Designing a minibinder against 2-oxo-4-hydroxy-4-carboxy-5-ureidoimidazoline decarboxylase

The target was 2-oxo-4-hydroxy-4-carboxy-5-ureidoimidazoline decarboxylase from Actinomycetes.

Target sequence: MGLEGFNAVDAGSARGELLTCCDVPWWADRLVEGRPYPDLAALLDAADEALGELTDADVDRALDAHPRIGDRATGQSATEQGAVRRDTKTLAALAEVNRRYEKRFDRVFLICATGLGADEILAAAERRLGNDDAGERAVVRDELRKIALLRLRKVVGG

Starting binder sequence: GLSPSERAKRRAELEELLEWIKYDAKIFAPQMGVENPEEYSDEDGDDVVSQLVRAQKEIRRELAQ

Folding the sequences together gives this model.
């Protein structure tokens, strides 16, 4: 819906679009209350400022909106026996590292994946498995911020 | 080739792998702002979602044999 449409649509509809970007109600409500925005940059700046105010509980809520691999533990067999191609083998390994991350940190492995291939994501996940909880929470906040702004740009840039 | 039991095991392994790859596409698509990975796919793309969709096609092709 472009920016003009976002500024003009009923508050409930605008809120719904914002929740698809980051599922934190007060964040969405603040951005609705800030309408109208003069340009996309103003909206993104307001969104980013509010993202900086998320509590750990807000972040946890936002992560719950992302699908998790959960307890699907059987992928190890397929990963070990290899895929039909080299790139498929890497993708199966990615499934396994996601499972390990979720087991270690009890939350979805979140990374802004724009422009990243499976090898890059696998390498990032392996590095992040080495983080302590506080360090990893800081990384998660940064990735959540990037994903939320990317999604918001798509919602109102169209 | 493979014996009947080996073919059954290979098929089961491919089906399991396909489910993992389908699910990973659903995990990563929202993380790059893609709502439906099947509508996104770029045959030559280097991004992870394009890679996952191509892998699904390859596995389905093998399962069809």
């Amino acid at each position: 819906m472009g920016l003009e449409g976002f500024n003009a649509v009923d508050a409930g509809s605008a809120r719904g679009e914002l929740l698809t970007c980051c599922d934190v109600p007060w964040w969405a409500d603040r951005l609705v209350e800030g309408r109208p925005y003069p340009d996309l940059a103003a909206l993104l700046d307001a969104a980013d400022e509010a993202l900086g105010e998320l509590t750990d509980a807000d972040v946890d809520r936002a992560l719950d909106a992302h699908p998790r691999i959960g307890d699907r533990a059987t992928g190890q067999s397929a990963t070990e026996q290899g895929a039909v191609r080299r790139d498929t083998k890497t993708l199966a390994a990615l499934a396994e590292v996601n499972r390990r991350y979720e087991k270690r940190f009890d939350r979805v492995f979140l990374i802004c994946a724009t422009g990243l291939g499976a090898d890059e994501i696998l390498a990032a996940a392996e590095r992040r498995l080495g983080n302590d909880d506080a360090g990893e929470r800081a990384v998660v906040r940064d990735e959540l911020r990037k994903i939320a702004l990317l999604r918001l740009r798509k919602v109102v840039g169209g | 080739g493979l014996s009947p039991s080996e073919r059954a095991k290979r098929r089961a392994e491919l089906e399991e792998l396909l489910e993992w790859i389908k699910y990973d596409a659903k995990i990563f698509a929202p993380q790059m702002g893609v709502e439906n990975p099947e509508e996104y796919s770029d045959e030559d793309g280097d991004d992870v979602v394009s890679q996952l969709v191509r892998a699904q096609k390859e596995i389905r092709r093998e399962l069809a044999q």

All structures and binding changes described here were computed predictions, not laboratory measurements.

Candidate 1. Glutamate in place of each of Arg10, Pro30 and Met32, in the binder's first helix, was predicted to be a neutral change. Glu32 hydrogen-bonded to target Thr114 but gave up methionine's contact with target Ala113. Glu30 lost the backbone hydrogen bond to target Arg151, and position 10 had been peripheral already. Gains and losses may have cancelled. The starting design remained the running best.

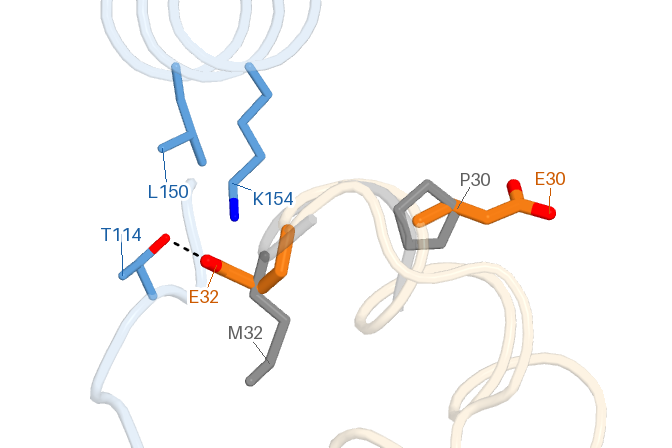
Glutamate in place of Met32 and Pro30 near target Thr114, Leu150 and Lys154, with the old binder laid onto the new pose (old side chains gray, new ones orange, target residues blue). Only one of the repeated predictions is pictured each time, with dashes for its possible hydrogen bonds; a bond that most other predictions lack is treated as absent in the text.

Candidate 2. With alanine in place of both Glu13 and Lys26, predicted affinity held steady. Position 13 traded contact with target Gln81 for Ala78, and position 26 still only grazed target Pro67. Neither long, charged side chain appeared essential, and the swaps were not kept.

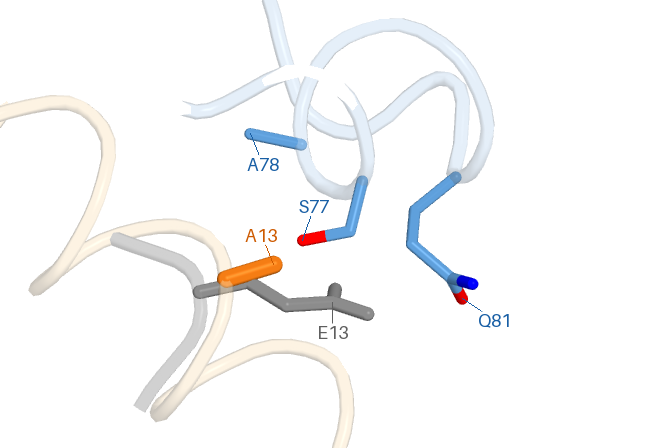
Alanine in place of Glu13, beside target Ser77, Ala78 and Gln81.

Candidate 3. For serine in place of Asp47, tyrosine in place of Glu58 and serine in place of Ile59, the predicted binding outlook was negative. The binder could not be placed reliably, so its new contacts were unknown. Glu58, in the second helix, had formed a salt bridge with target Arg85 that uncharged tyrosine could not reproduce. The other two residues had contributed little direct contact, although their replacement might have disturbed the binder's fold. The running best was unchanged.

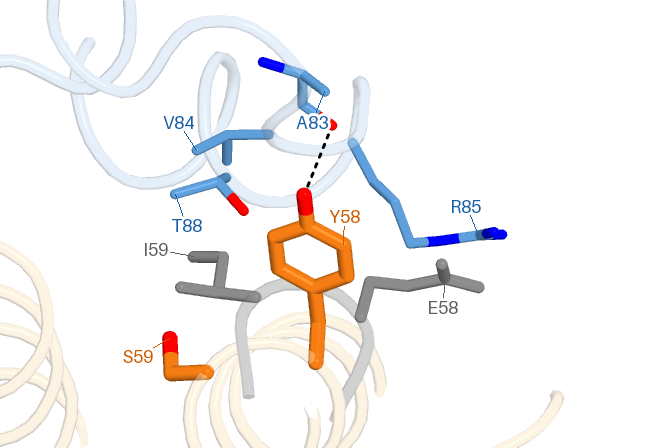
Tyrosine in place of Glu58 and serine in place of Ile59, near target Val84, Arg85 and Thr88.

Candidate 4. Methionine in place of Phe28 and leucine in place of Gln51 gave a predicted worse binder, with no dependable bound arrangement. Phe28 had nestled among the target's hydrophobic Leu94, Phe109, Ile111 and Ile121, a pocket that flexible methionine might fill less well. Gln51 had hydrogen-bonded to the backbone of target Ala118, which a leucine side chain cannot do. Either loss could have mattered, and both swaps were dropped.

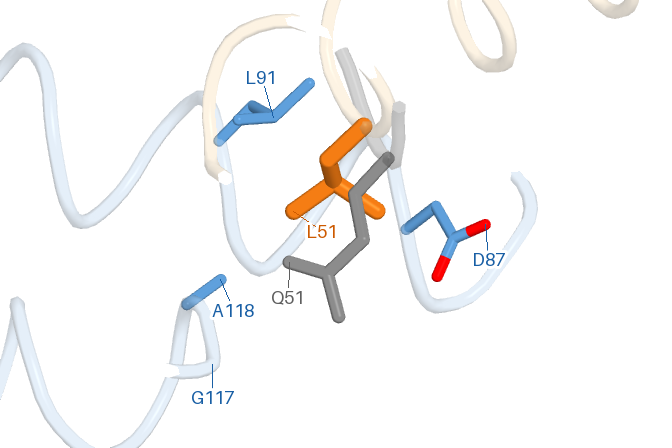
Leucine in place of Gln51, near target Leu91, Gly117 and Ala118.

Candidate 5. With leucine in place of Ile27 and aspartate in place of Pro30, predicted affinity improved. Leu27 lay against target His66, whereas isoleucine had met Pro67 and Ile69. Asp30 kept the backbone hydrogen bond to target Arg151. Nearby, binder Tyr23 gained a hydrogen bond to the backbone of target Pro67, and binder Phe28 reached target Ala113, although some backbone bonds elsewhere disappeared. A better fit along these target loops was plausible, but neither swap could be credited alone. This became the running best.

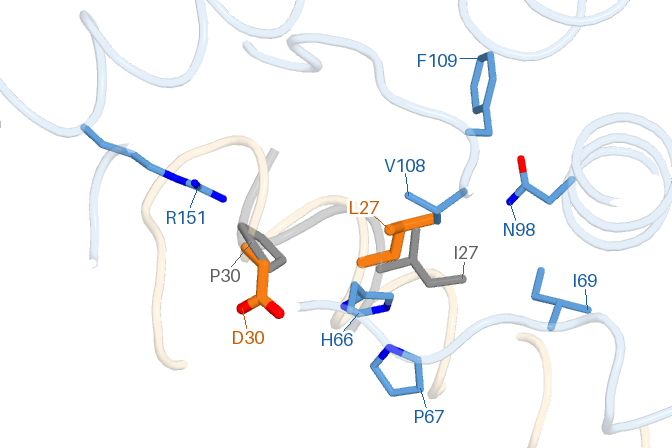
Leucine in place of Ile27 and aspartate in place of Pro30, with target His66, Pro67, Ile69 and Arg151.

Candidate 6. For asparagine in place of Glu13, serine in place of Leu17 and methionine in place of Asp24, the predicted outlook was strongly negative. Ser17 bonded to the backbone of target Thr74 and Ala78 but lost leucine's contact with Ala92. Met24 rested on target Ile69, forfeiting the hydrogen bond to Asn98, and Asn13 made only glancing contact. The new polar bonds apparently did not repay these losses. The swaps were discarded.

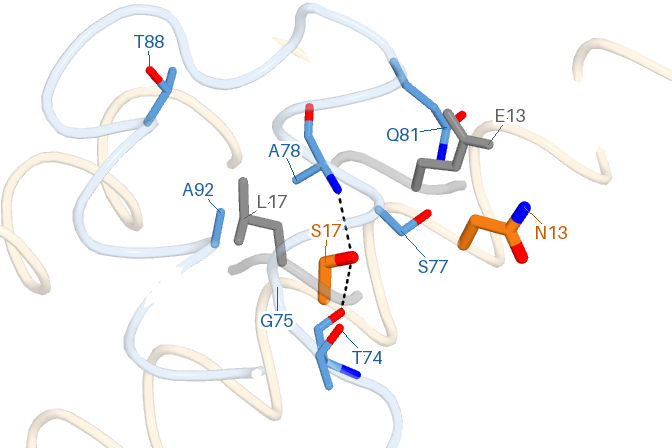
Serine in place of Leu17 and asparagine in place of Glu13, near target Thr74, Ala78, Gln81 and Ala92.

Candidate 7. Glutamine in place of Leu27 and lysine in place of Asp30 produced a predicted weaker binder. Polar Gln27 left target His66 and merely brushed Pro67. Lys30 lost the backbone bond to target Arg151, whose positive charge may have repelled it. Binder Phe28 also lost contact with target Phe109 and Ile111, suggesting that the disturbance spread into the pocket. Candidate 5 remained the running best.

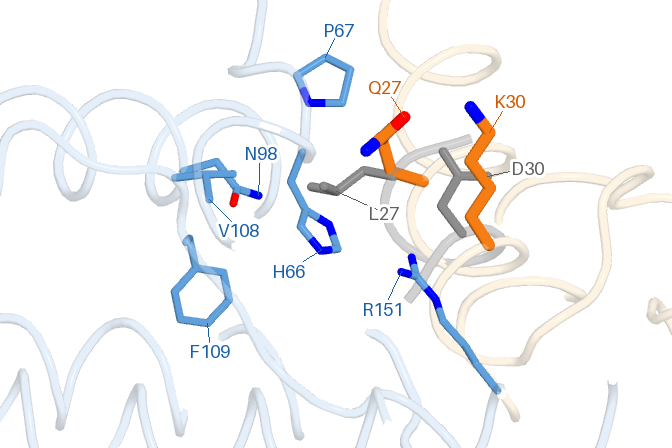
Glutamine in place of Leu27 and lysine in place of Asp30, with target His66, Pro67 and Arg151.

Candidate 8. With arginine in place of Glu16, glutamine in place of Asp24 and lysine in place of Met32, predicted affinity fell sharply, and the binder's position became uncertain. Glu16 had hydrogen-bonded to target Thr74, Asp24 had bonded to target Asn98, and Met32 had covered target Ala113 and Thr114. Every swap made the binder more positive, which probably suited this arginine- and lysine-bearing surface poorly. None was retained.

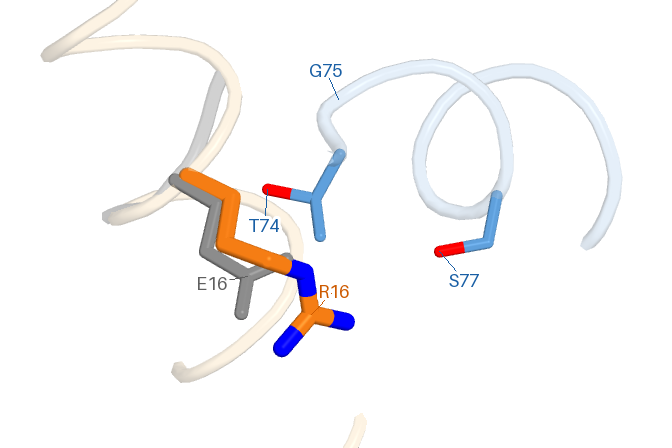
Arginine in place of Glu16 near target Thr74, Gly75 and Ser77, with the variant laid onto the earlier design's pose.

Candidate 9. For phenylalanine in place of Leu17 and aspartate in place of Trp20, the predicted outlook was positive. Leucine had touched target Ala92, whereas the larger Phe17 also reached Ala78, Thr88 and Leu91. Trp20 had spread across the target loop around Arg72. Asp20 gave up much of that coverage but formed salt bridges with target Arg72 and Arg99. Charge pairing and broader hydrophobic contact could both have helped, and the pair was carried forward in the new running best.

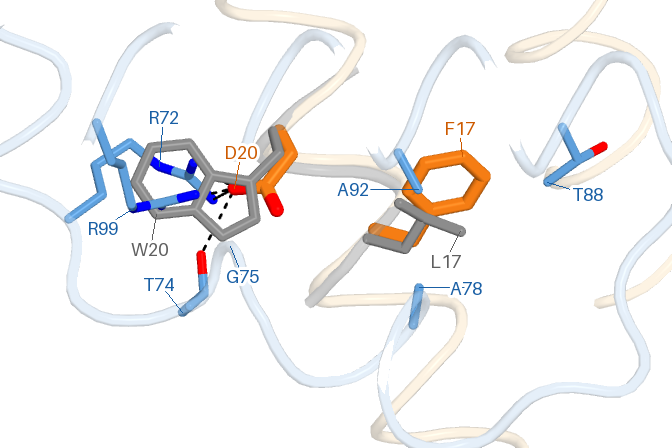
Aspartate in place of Trp20 and phenylalanine in place of Leu17, among target Arg72, Ala78, Thr88, Ala92 and Arg99.

Candidate 10. Histidine in place of Phe17 and tryptophan in place of Ala55 gave a predicted much weaker binder. The smaller, more polar His17 kept target Ala78 and Thr88 but lost Leu91 and Ala92. Trp55, in the second helix, met target Asp87 and Thr90, while binder Asp20 lost its salt bridge to target Arg99. Poorer hydrophobic coverage, a shift caused by the bulky tryptophan, or both may have been responsible. The running best stood.

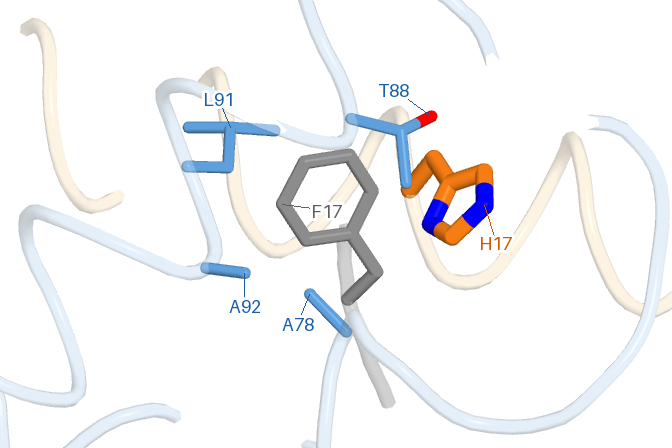
Histidine in place of Phe17, beside target Ala78, Thr88, Leu91 and Ala92.

Candidate 11. With phenylalanine in place of Asp24 and alanine in place of Phe28, predicted affinity declined steeply. Ala28 made no lasting contact, vacating the target's hydrophobic pocket. Phe24 leaned on target Ile69 and Asn98 but could not supply aspartate's hydrogen bonds to Asn98 and the Ala95 backbone. A ring at position 24 evidently did not make up for these losses, and both swaps were rejected.

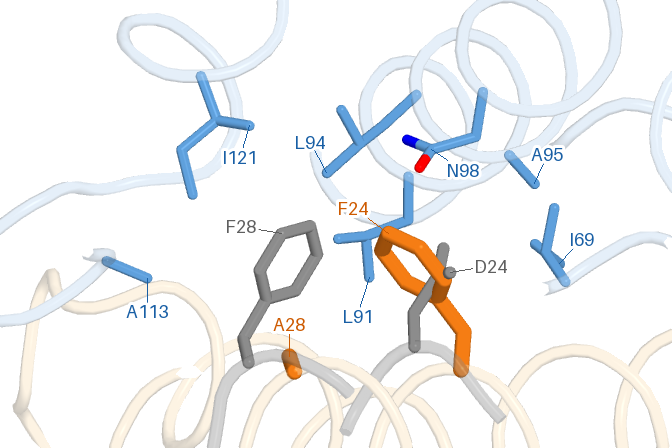
Phenylalanine in place of Asp24 and alanine in place of Phe28, with target Ile69, Leu94, Asn98 and Ile121.

Candidate 12. For lysine in place of Asp24 and phenylalanine in place of Leu27, the predicted outlook was markedly negative. Phe27 exchanged target His66 for broader contact with Pro67, Arg68, Ile69 and Val108. Lys24, however, only rested against target Ala95, without aspartate's hydrogen bonds. Binder Asp20 also lost its salt bridge to target Arg72, although binder Asp30 gained one to target Arg151. The result again cast suspicion on replacing Asp24, without isolating that swap. Candidate 9 remained the running best.

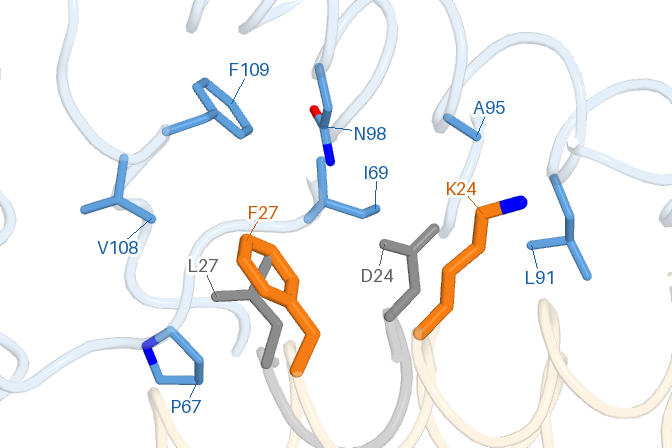
Phenylalanine in place of Leu27 and lysine in place of Asp24, with target Pro67, Ile69, Ala95, Asn98 and Val108.

Candidate 13. Arginine in place of Glu13, phenylalanine in place of Glu16 and leucine in place of Phe28 yielded a predicted far worse binder, with no trustworthy placement on the target. Glu13 had touched target Gln81, and Glu16 had only skimmed target Arg72 and Thr74. Phe28 had been much more engaged, so underfilling its pocket was a likely cause, though the loss of negative charge could also have contributed. The swaps were set aside.

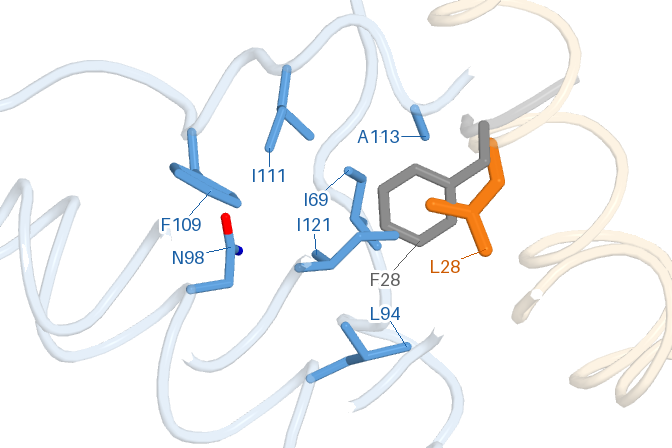
Leucine in place of Phe28, among target Leu94, Phe109, Ile111, Ala113 and Ile121.

Candidate 14. With arginine in place of Gln31 and proline in place of Glu58, predicted affinity dropped substantially, and no credible complex emerged. Gln31 had hydrogen-bonded to the backbone of target Phe109 and Ile111 while lying against Leu110 and Ile147, a setting probably ill suited to longer, charged arginine. Proline removed the acid that paired with target Arg85 and may have distorted the second helix. The running best was unchanged.

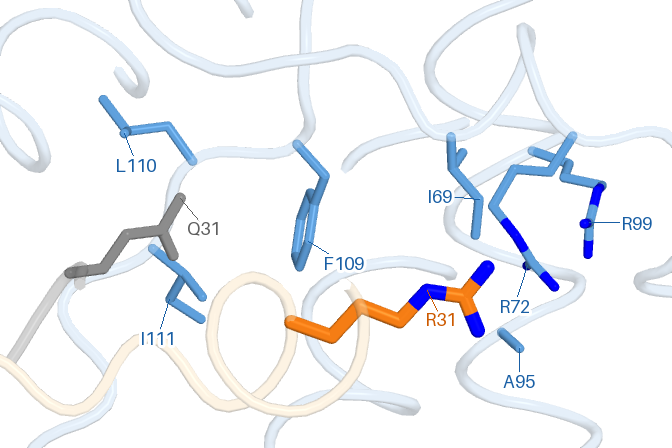
Arginine in place of Gln31, shown with target Phe109, Leu110 and Ile111, with the variant laid onto the earlier design's pose.

Candidate 15. For leucine in place of Ile21, glutamate in place of Lys22 and methionine in place of Gln56, the predicted outlook was positive. Their own contacts did not explain this: position 21 still only grazed target Leu91, and the others had no persistent partner. Elsewhere, salt bridges appeared between binder Glu19 and target Arg72 and between binder Asp30 and target Arg151, while binder Phe17 lost target Leu91. An indirect effect of charge or helix positioning was possible. All three swaps entered the running best.

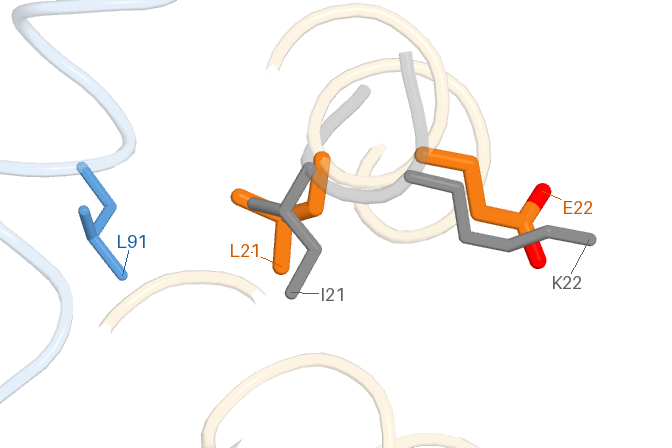
Leucine in place of Ile21 and glutamate in place of Lys22, shown with target Leu91.

Candidate 16. Valine in place of Glu16 and alanine in place of Ser41 amounted to a neutral change in predicted binding. Val16 exchanged a backbone hydrogen bond to target Arg72 for contact with Ala73 and Thr74, and loop position 41 stayed clear of the target. Position 16 therefore appeared not to need an acid. The swaps were not kept.

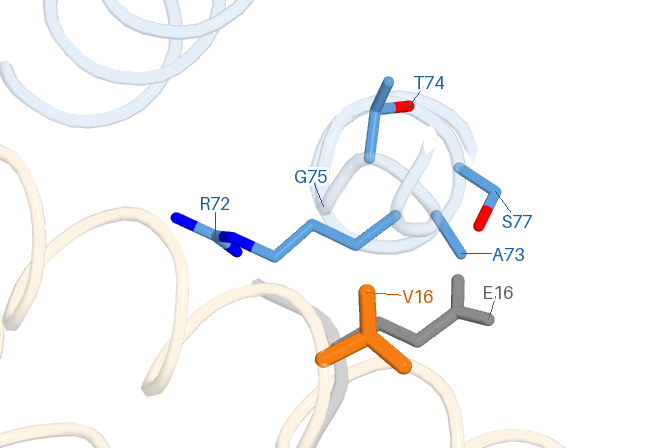
Valine in place of Glu16, beside target Arg72, Ala73 and Thr74.

Candidate 15 was the best design overall, combining the swaps from candidates 5, 9 and 15. It was predicted to bind far better than the starting design, through a confidently modelled interface.

Final binder sequence: GLSPSERAKRRAELEEFLEDLEYDAKLFADQMGVENPEEYSDEDGDDVVSQLVRAMKEIRRELAQ

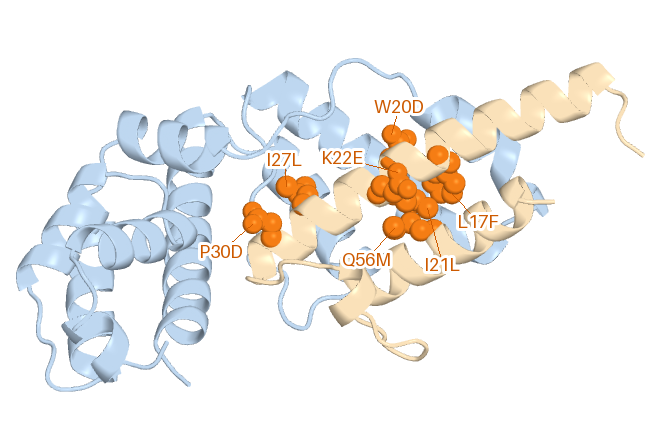
The whole final complex, with the target pale blue, the binder pale orange and side chains that differ from the start as orange spheres.

The predictions favored a first helix combining hydrophobic anchors with well-placed acids, although grouped swaps left individual contributions uncertain. Binder Phe28 filled the pocket around target Phe109, Phe17 covered target Thr88 and Ala92, and Leu27 met target His66. Acids at binder positions 19 and 20 paired with target Arg72, with Asp20 also reaching Arg99, and Asp30 paired with target Arg151. Binder Asp24 hydrogen-bonded to target Asn98, and binder Tyr23 and Gln31 to the backbone of target loops. From the second helix and its start, Val48, Gln51 and Leu52 lay along target Leu91 and the stretch from Leu116 to Ile121, while Glu58 paired with target Arg85.

Binder positions 13, 16, 26 and 32 tolerated some change. The predictions disfavored candidates that replaced Phe28, Asp24, Gln31 or Glu58, put polar residues at position 17 or 27, or added positive charge facing this basic target surface.